Side-chain changes in a minibinder against a DUF892 family protein

The helical site on this DUF892 family protein from Ktedonosporobacter rubrisoli posed a problem of mixed chemistry. Leucine, isoleucine and valine side chains lay among many acidic and polar ones, so a binder had to cover nonpolar surface without stranding charged groups away from water. The binding descriptions here rest on evaluations of computed structures, and neither structures nor outcomes were measured.

Target sequence: MAMRQEEQSKANCSEVARLRQSISDEYLAAQRGLYGLAQTARHDFIQARLQGVERHYIELSKLIGEEQAIDTVIEINDTHAEAQRGQPQP

Starting minibinder, 93 residues: SPKEYTAEELREILAFIKKYEDKKSYTEEEADEIIGKLAKFFKEVGFTVIAYMYRKKYARIKGKDAEKVVSAVKQLLVEVEPVALKALAKALQ

Co-folded model of the target and the binder:
């Protein structure tokens, strides 16, 4: 065992915070890409962002479990969805 | 491995998206169909977590928060379209 339980718990909490931010950044980037890119570049960019959310979820679920991880993704997705409600839709 | 949709299947997905993309609201039957069909598409093409997120999110708000249902449906429509279009371009190569 290389780390004490308290040090491992703090490291896990720090990594969870990083992953939450990374998932949030992927959704923010996806939203910006929907409005700011040529159509072909938009398709590749959106797919890459969704793949990023998938990868970050997998890492997050290893730290806090699948139920809490999916709840986190939903919360972040809801936050960005509510920010979008006031914007024009083409 | 992810299902490889045929060009014909992808055109059907895109026509389905077009049918609903400009609507301002959805009946429960429409939302059930849109969420069900497009989350299934995501799962089958390899976006298992995204599909799970939409199904779980919708289950929580169905019949309880119509504004959130409209928001979730519109998000799903917008996110599926570029994935379906990219898959169609690949199928036609």
């Amino acid at each position: 065992m290389a780390m004490r339980q308290e040090e491992q718990s703090k490291a896990n909490c720090s990594e969870v915070a990083r992953l939450r931010q990374s998932i949030s950044d992927e959704y923010l980037a996806a939203q910006r890409g929907l409005y700011g890119l040529a159509q072909t570049a938009r398709h590749d960019f959106i797919q890459a962002r969704l793949q990023g959310v998938e990868r970050h979820y997998i890492e997050l679920s290893k730290l806090i479990g699948e139920e809490q991880a999916i709840d986190t993704v939903i919360e972040i997705n809801d936050t960005h969805a509510e920010a979008q409600r006031g914007q024009p839709q083409p | 491995s992810p299902k490889e949709y045929t060009a014909e299947e992808l055109r059907e997905i895109l026509a389905f998206i077009k049918k609903y993309e400009d609507k301002k609201s959805y009946t429960e039957e429409e939302a059930d169909e849109i969420i069900g069909k497009l989350a299934k598409f995501f799962k089958e093409v390899g976006f298992t977590v995204i599909a799970y997120m939409y199904r779980k999110k919708y289950a929580r708000i169905k019949g309880k928060d119509a504004e959130k249902v409209v928001s979730a449906v519109k998000q799903l429509l917008v996110e599926v379209e570029p994935v379906a279009l990219k898959a169609l371009a690949k199928a036609l190569q």

The binder met the target mainly through helix 3, the loop before it, and helix 4. Each step altered the reference, meaning the best design so far, and was compared with it. The starting design was the first reference.

Step 1. F47H, in the loop before helix 3, was predicted to bind worse. The phenylalanine had rested against the target's Q47, L50, Q51 and E54, whereas histidine only grazed them. A smaller, more polar ring probably covered this patch less effectively, and F47 stayed.

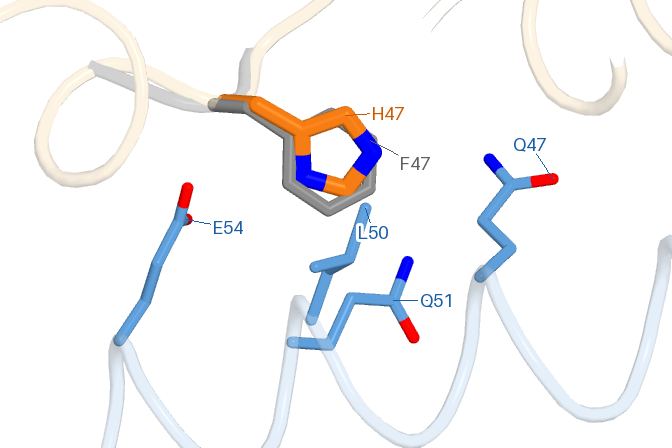
F47H beside target Q47, L50, Q51 and E54, with the old side chain in gray, the new one in orange and target residues in blue. Here and below, any dashes link polar atoms that lie close in one sampled model; some don't hold up in repeat predictions, and the text doesn't count them.

Step 2. I50L, in helix 3, left predicted binding about the same. Leucine kept the backbone hydrogen bond and packing with target E54 but leaned on target L50 instead of V53, while binder F42 lost its contact with target L50. The two nonpolar isomers appeared to be comparable alternatives, and the reference kept isoleucine.

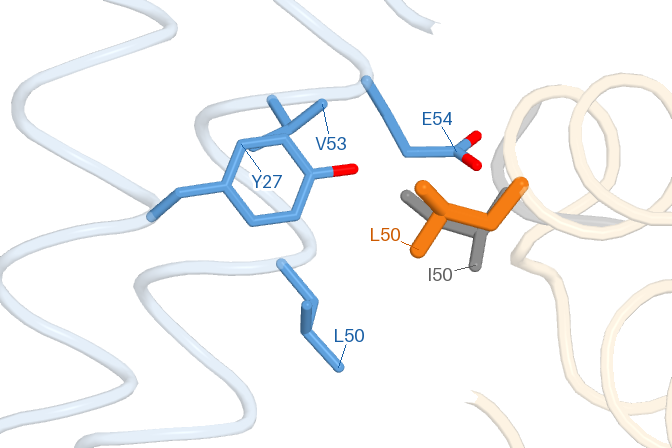
I50L with target Y27, L50, V53 and E54.

Step 3. With K56L/E67Q, in helices 3 and 4, the design was predicted to bind far worse. Binder K56 had formed a salt bridge to target E67 and lain across target I70 and I74, while the binder's own E67 had paired with target R85. The variant could not be placed reliably on the target and was dropped. Removing both charges was a plausible cause, but neither change could be blamed alone.

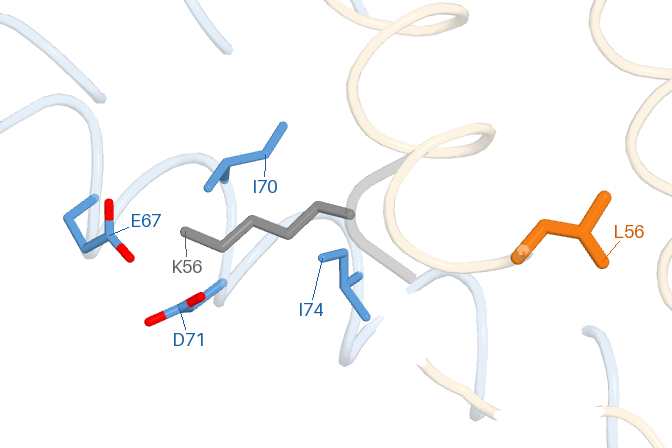
K56L, with the variant laid onto the reference pose, near target E67, I70, D71 and I74.

Step 4. Y52R, in helix 3, was predicted to bind better and became the reference. Tyrosine had simply packed against target I70. Arginine preserved that contact and added a hydrogen bond to target Y57 and a salt bridge to target E67. Its hydrocarbon stem and charged tip seemed well suited to the border between nonpolar and acidic surface.

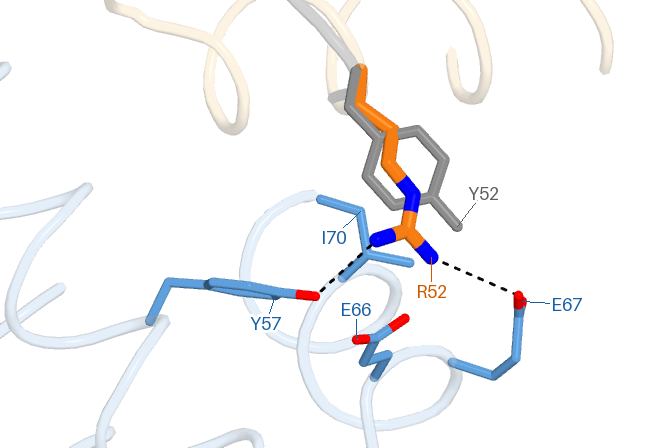
Y52R among target Y57, E66, E67 and I70.

Step 5. E67Y, in the binder's helix 4, made no appreciable difference to predicted binding and was not kept. In this reference the glutamate lay against target R85, which tyrosine hardly reached. That contact apparently contributed little, hinting that K56L had been the more damaging change in step 3, although both the substitution and the background differed.

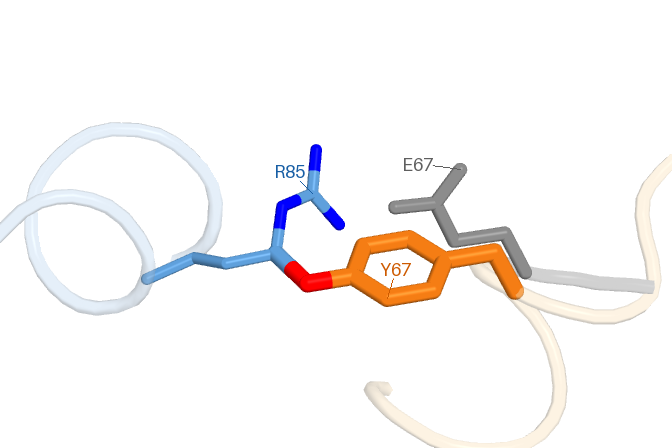
Binder E67Y beside target R85.

Step 6. Predicted binding held level with T48P, at the start of helix 3. Threonine's backbone had hydrogen-bonded to target E54, and proline, which has no amide hydrogen to donate, packed against that residue instead. Proline is often tolerated at the beginning of a helix, and the remaining backbone bonds from binder V49 and I50 may have sufficed. The reference retained T48.

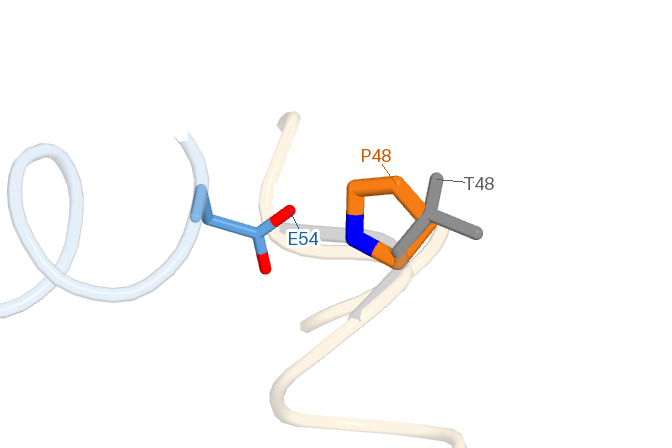
T48P next to target E54.

Step 7. P82A, within helix 4, gave a design predicted to bind better, and it was carried forward. Alanine touched target H43 and I46 just as proline had. Nearby, binder V83 gained contact with target Q47, although binder R52 lost its salt bridge to target E67. Proline interrupts hydrogen bonding inside a helix, so alanine may have let this segment settle more comfortably against the target.

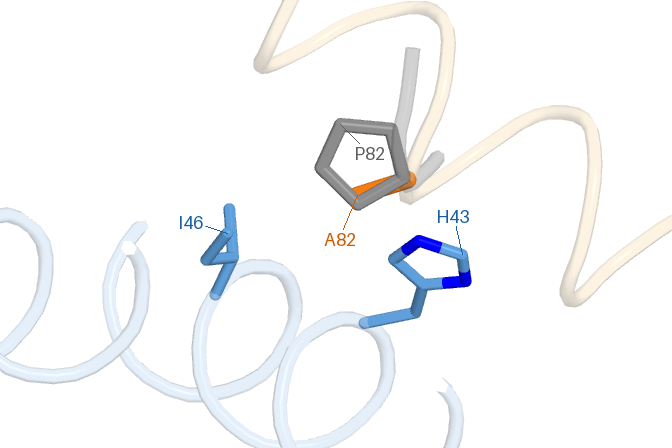
P82A with target H43 and I46.

Step 8. K56H, in helix 3, was predicted to bind worse and was set aside. Lysine had bridged to the target's E67 and D71 while its stem covered target I70 and I74. Histidine lost the salt bridges and scarcely met the isoleucines. Being shorter and mostly uncharged at neutral pH, it probably could do neither of lysine's jobs.

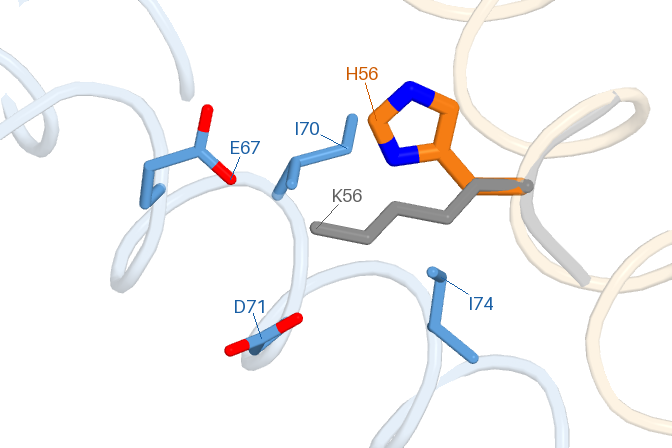
K56H facing target E67, I70, D71 and I74.

Step 9. The helix 4 pair Q75N/V83A was predicted to bind worse, so the reference stood. Binder Q75 had hydrogen-bonded to target N77, whereas asparagine merely brushed target A81. Alanine at binder position 83 gave up most of valine's contact with target Q47. Elsewhere, binder R52 regained its bridge to target E67, and binder K86 lost packing against target D44. Both changes shortened a side chain, and either could have caused the decline.

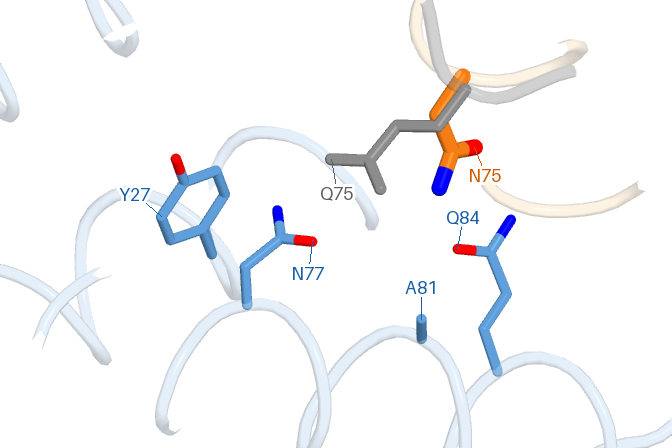
Q75N with target Y27, N77, A81 and Q84.

Step 10. S71D/L85S, also in helix 4, was predicted to bind better, and both changes entered the reference. At binder position 71, aspartate turned a hydrogen bond with target R85 into a salt bridge. Serine at binder position 85 largely surrendered leucine's contact with target H43, and binder V78 no longer packed against target L34. The new charge pair offered a likely explanation, but neither change was tested alone.

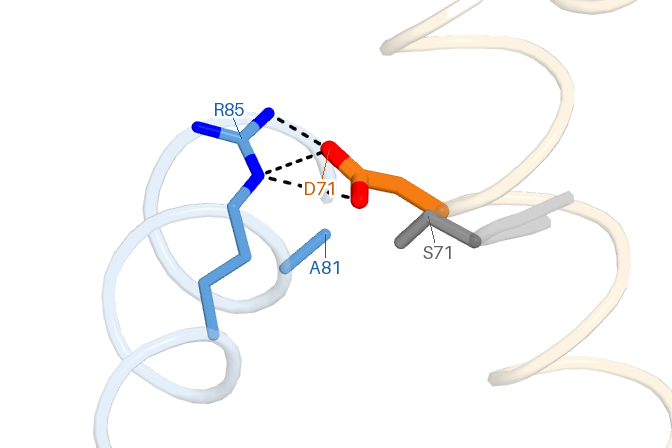
S71D near target A81 and R85.

Step 11. With I50Y in helix 3, the design was predicted to bind worse. Tyrosine kept the contacts with target L50 and V53 and the backbone bond to E54, and added a hydrogen bond to target Y27. Salt bridges also appeared from binder R52 to target E66 and from binder E79 to target R49. However, position 50 stopped packing against target E54, as did binder K86 against target D44. A site that accepted isoleucine or leucine may have been awkward for a large polar ring, and I50 stayed.

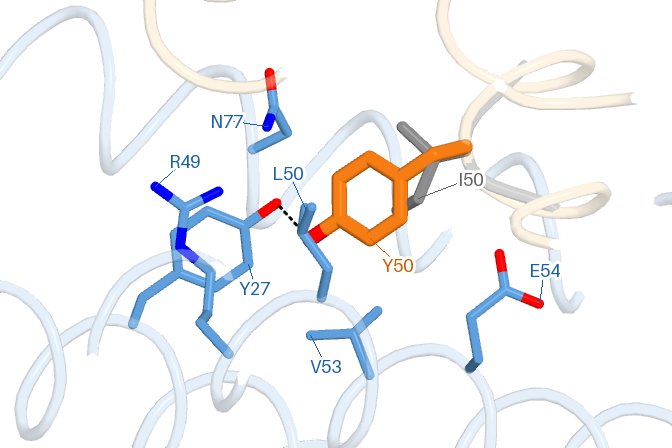
I50Y among target Y27, R49, L50, V53, E54 and N77.

Step 12. M53E, in helix 3, was predicted to bind worse and was not adopted. Methionine had spanned target V73, I74 and N77, but glutamate held only V73. Putting a carboxylate on this largely nonpolar patch probably cost more than a new salt bridge between binder E79 and target R49 could repay.

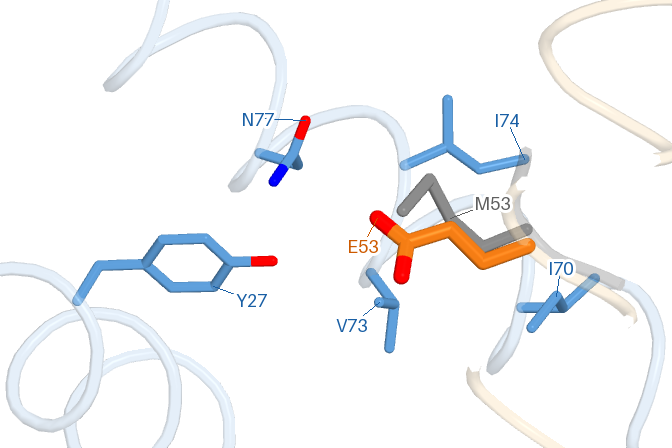
M53E with target Y27, I70, V73, I74 and N77.

Step 13. K57I/V78D, in helices 3 and 4, came out about even in predicted binding, leaving the reference unchanged. Isoleucine still touched target I74 but lost lysine's hydrogen bond to target N77 and salt bridge to D78. The new aspartate paired with target R42, which valine had only skimmed. Binder E79 gained a bridge to target R49, while those from binder K56 to target D71 and binder E67 to target R85 disappeared. Gains and losses may have cancelled.

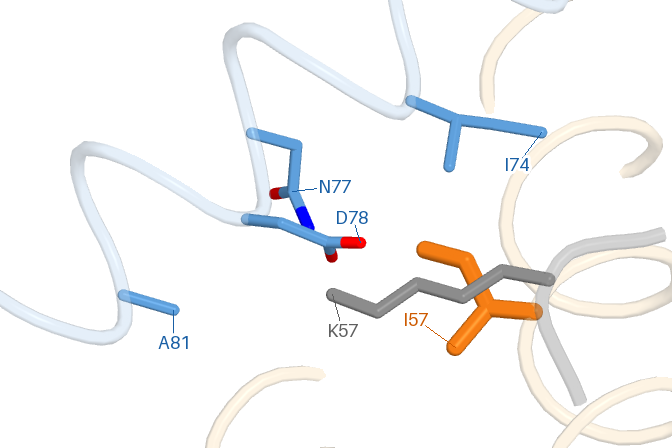
K57I beside target I74, N77, D78 and A81.

Step 14. The V49E variant, changed early in helix 3, was predicted to bind worse. Glutamate preserved valine's backbone bond to target E54 and its packing with target E54 and Y57, but brought a negative charge close to target E66. Binder R52 also traded its hydrogen bond to target Y57 for a salt bridge with E66. Repulsion between the acids was a reasonable explanation, and V49 remained.

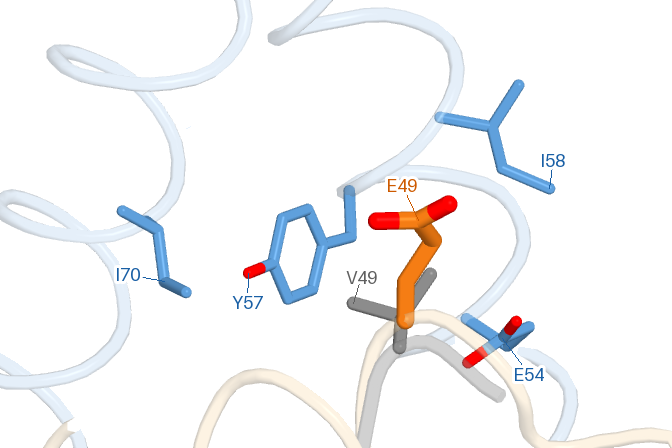
V49E with target E54, Y57, I58 and I70.

Step 15. K18E/A31V, in helices 1 and 2, was predicted to bind about as well as the reference and was not retained. Neither position made a lasting contact with the target before or after, consistent with the lack of effect.

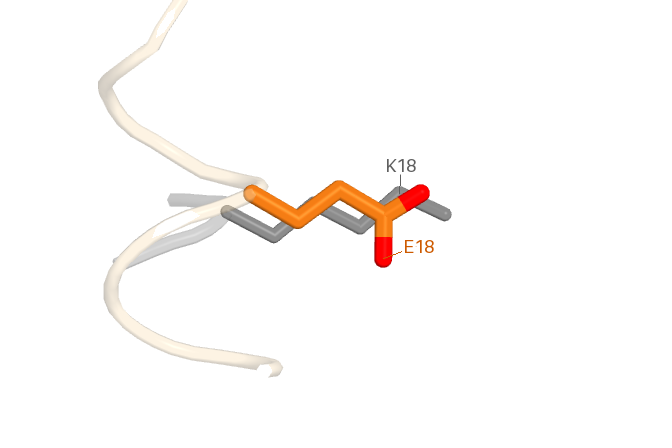
K18E, with no target residue close enough to be drawn.

Step 16. F42Y, in helix 2, was predicted to bind worse, and phenylalanine stayed. Both rings lay against target L50. Binder I50 lost contact with target V53, while binder D71 and V78 gained packing against target R85 and L34, respectively. The contacts did not clearly explain the result, although the added hydroxyl may have been unwelcome in nonpolar surroundings.

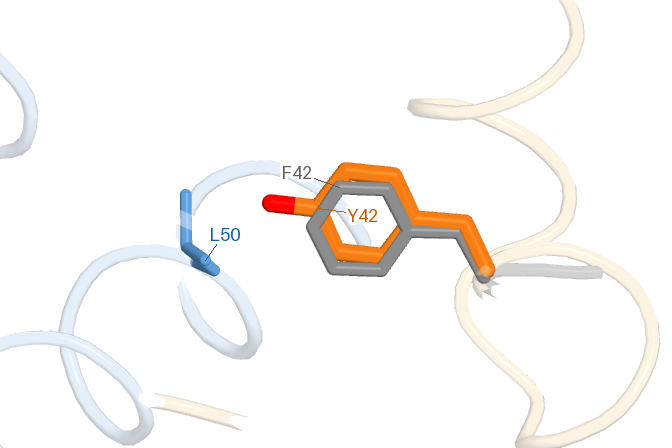
F42Y next to target L50.

Step 17. A design carrying D71W/A82Y in helix 4 was predicted to bind worse and was discarded. Tryptophan lay against target R85 but could not replace aspartate's salt bridge. Tyrosine reached beyond target H43 and I46 to L34 and R42, hydrogen-bonding to the latter. Binder E67 and K86 lost packing against target R85 and D44, respectively. The missing charge pair, crowding from the larger rings, or both could have outweighed the added contacts.

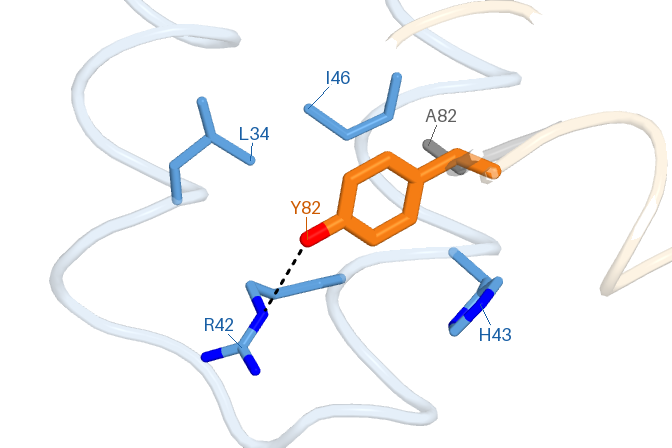
A82Y among target L34, R42, H43 and I46.

Step 18. E79L, in helix 4, was predicted to bind worse and was not kept. Leucine maintained glutamate's contact with target L50 and also reached target A30. Other contacts appeared too, including binder M53 against target Y27 and a salt bridge from binder E81 to target R42. These gains did not account for the outcome.

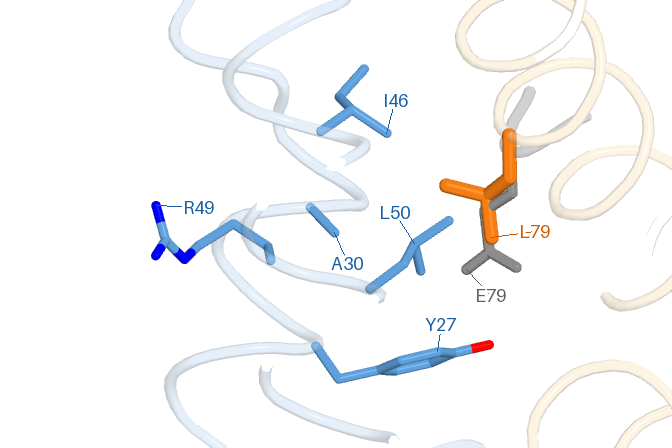
E79L with target Y27, A30, I46, R49 and L50.

Step 19. With A82L in helix 4, the binder was predicted to bind worse, so alanine remained. Leucine touched the same target residues, H43 and I46, while binder V78 gained contact with target L34 and binder K86 lost packing against target D44. Since leucine forms helices readily, its bulk was the likelier problem, perhaps nudging helix 4 out of position.

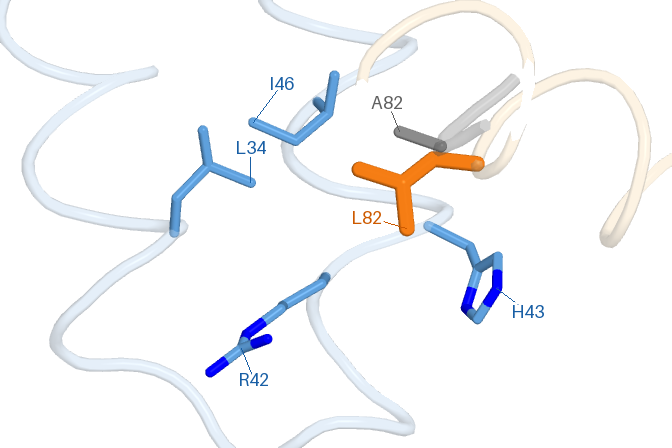
A82L beside target L34, R42, H43 and I46.

The best design overall was the reference established in step 10. It carried Y52R/S71D/P82A/L85S, had a confidently modelled interface, and was predicted to bind far better than the starting design.

Final sequence: SPKEYTAEELREILAFIKKYEDKKSYTEEEADEIIGKLAKFFKEVGFTVIARMYRKKYARIKGKDAEKVVDAVKQLLVEVEAVASKALAKALQ

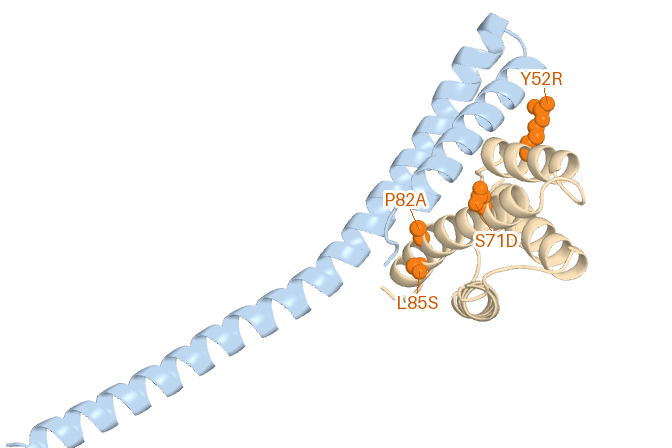
The whole final complex, with the target in pale blue, the binder in pale orange and the side chains that differ from the start as orange spheres.

Against this target, the predictions favored a nonpolar center bordered by matched charges. Binder F42, F47, V49 and I50 covered the region around target L50, V53 and Y57, while binder M53 covered target V73 and I74. The backbone at the start of helix 3 hydrogen-bonded to target E54. Leucine was tolerated at binder position 50, but each more polar replacement tried at these nonpolar positions was predicted to bind worse.

Along helix 3, the predictions favored long, positively charged side chains at binder positions 52 and 56, able to lie across target I70 and reach polar or acidic partners beyond it. Binder R60 also paired with target D71, though it was never varied. On helix 4, they favored a small alanine at position 82 and keeping E79. Support for binder D71 opposite target R85, and for binder Q75, V83 and S85, came only from paired changes.

The changes to avoid, by these predictions, were acids at binder positions 49 and 53, tyrosine at 42 or 50, histidine at 47, loss of the lysine at 56, and proline or bulk at 82. Added contacts alone were a poor guide, since several variants gained them and were still predicted to bind worse.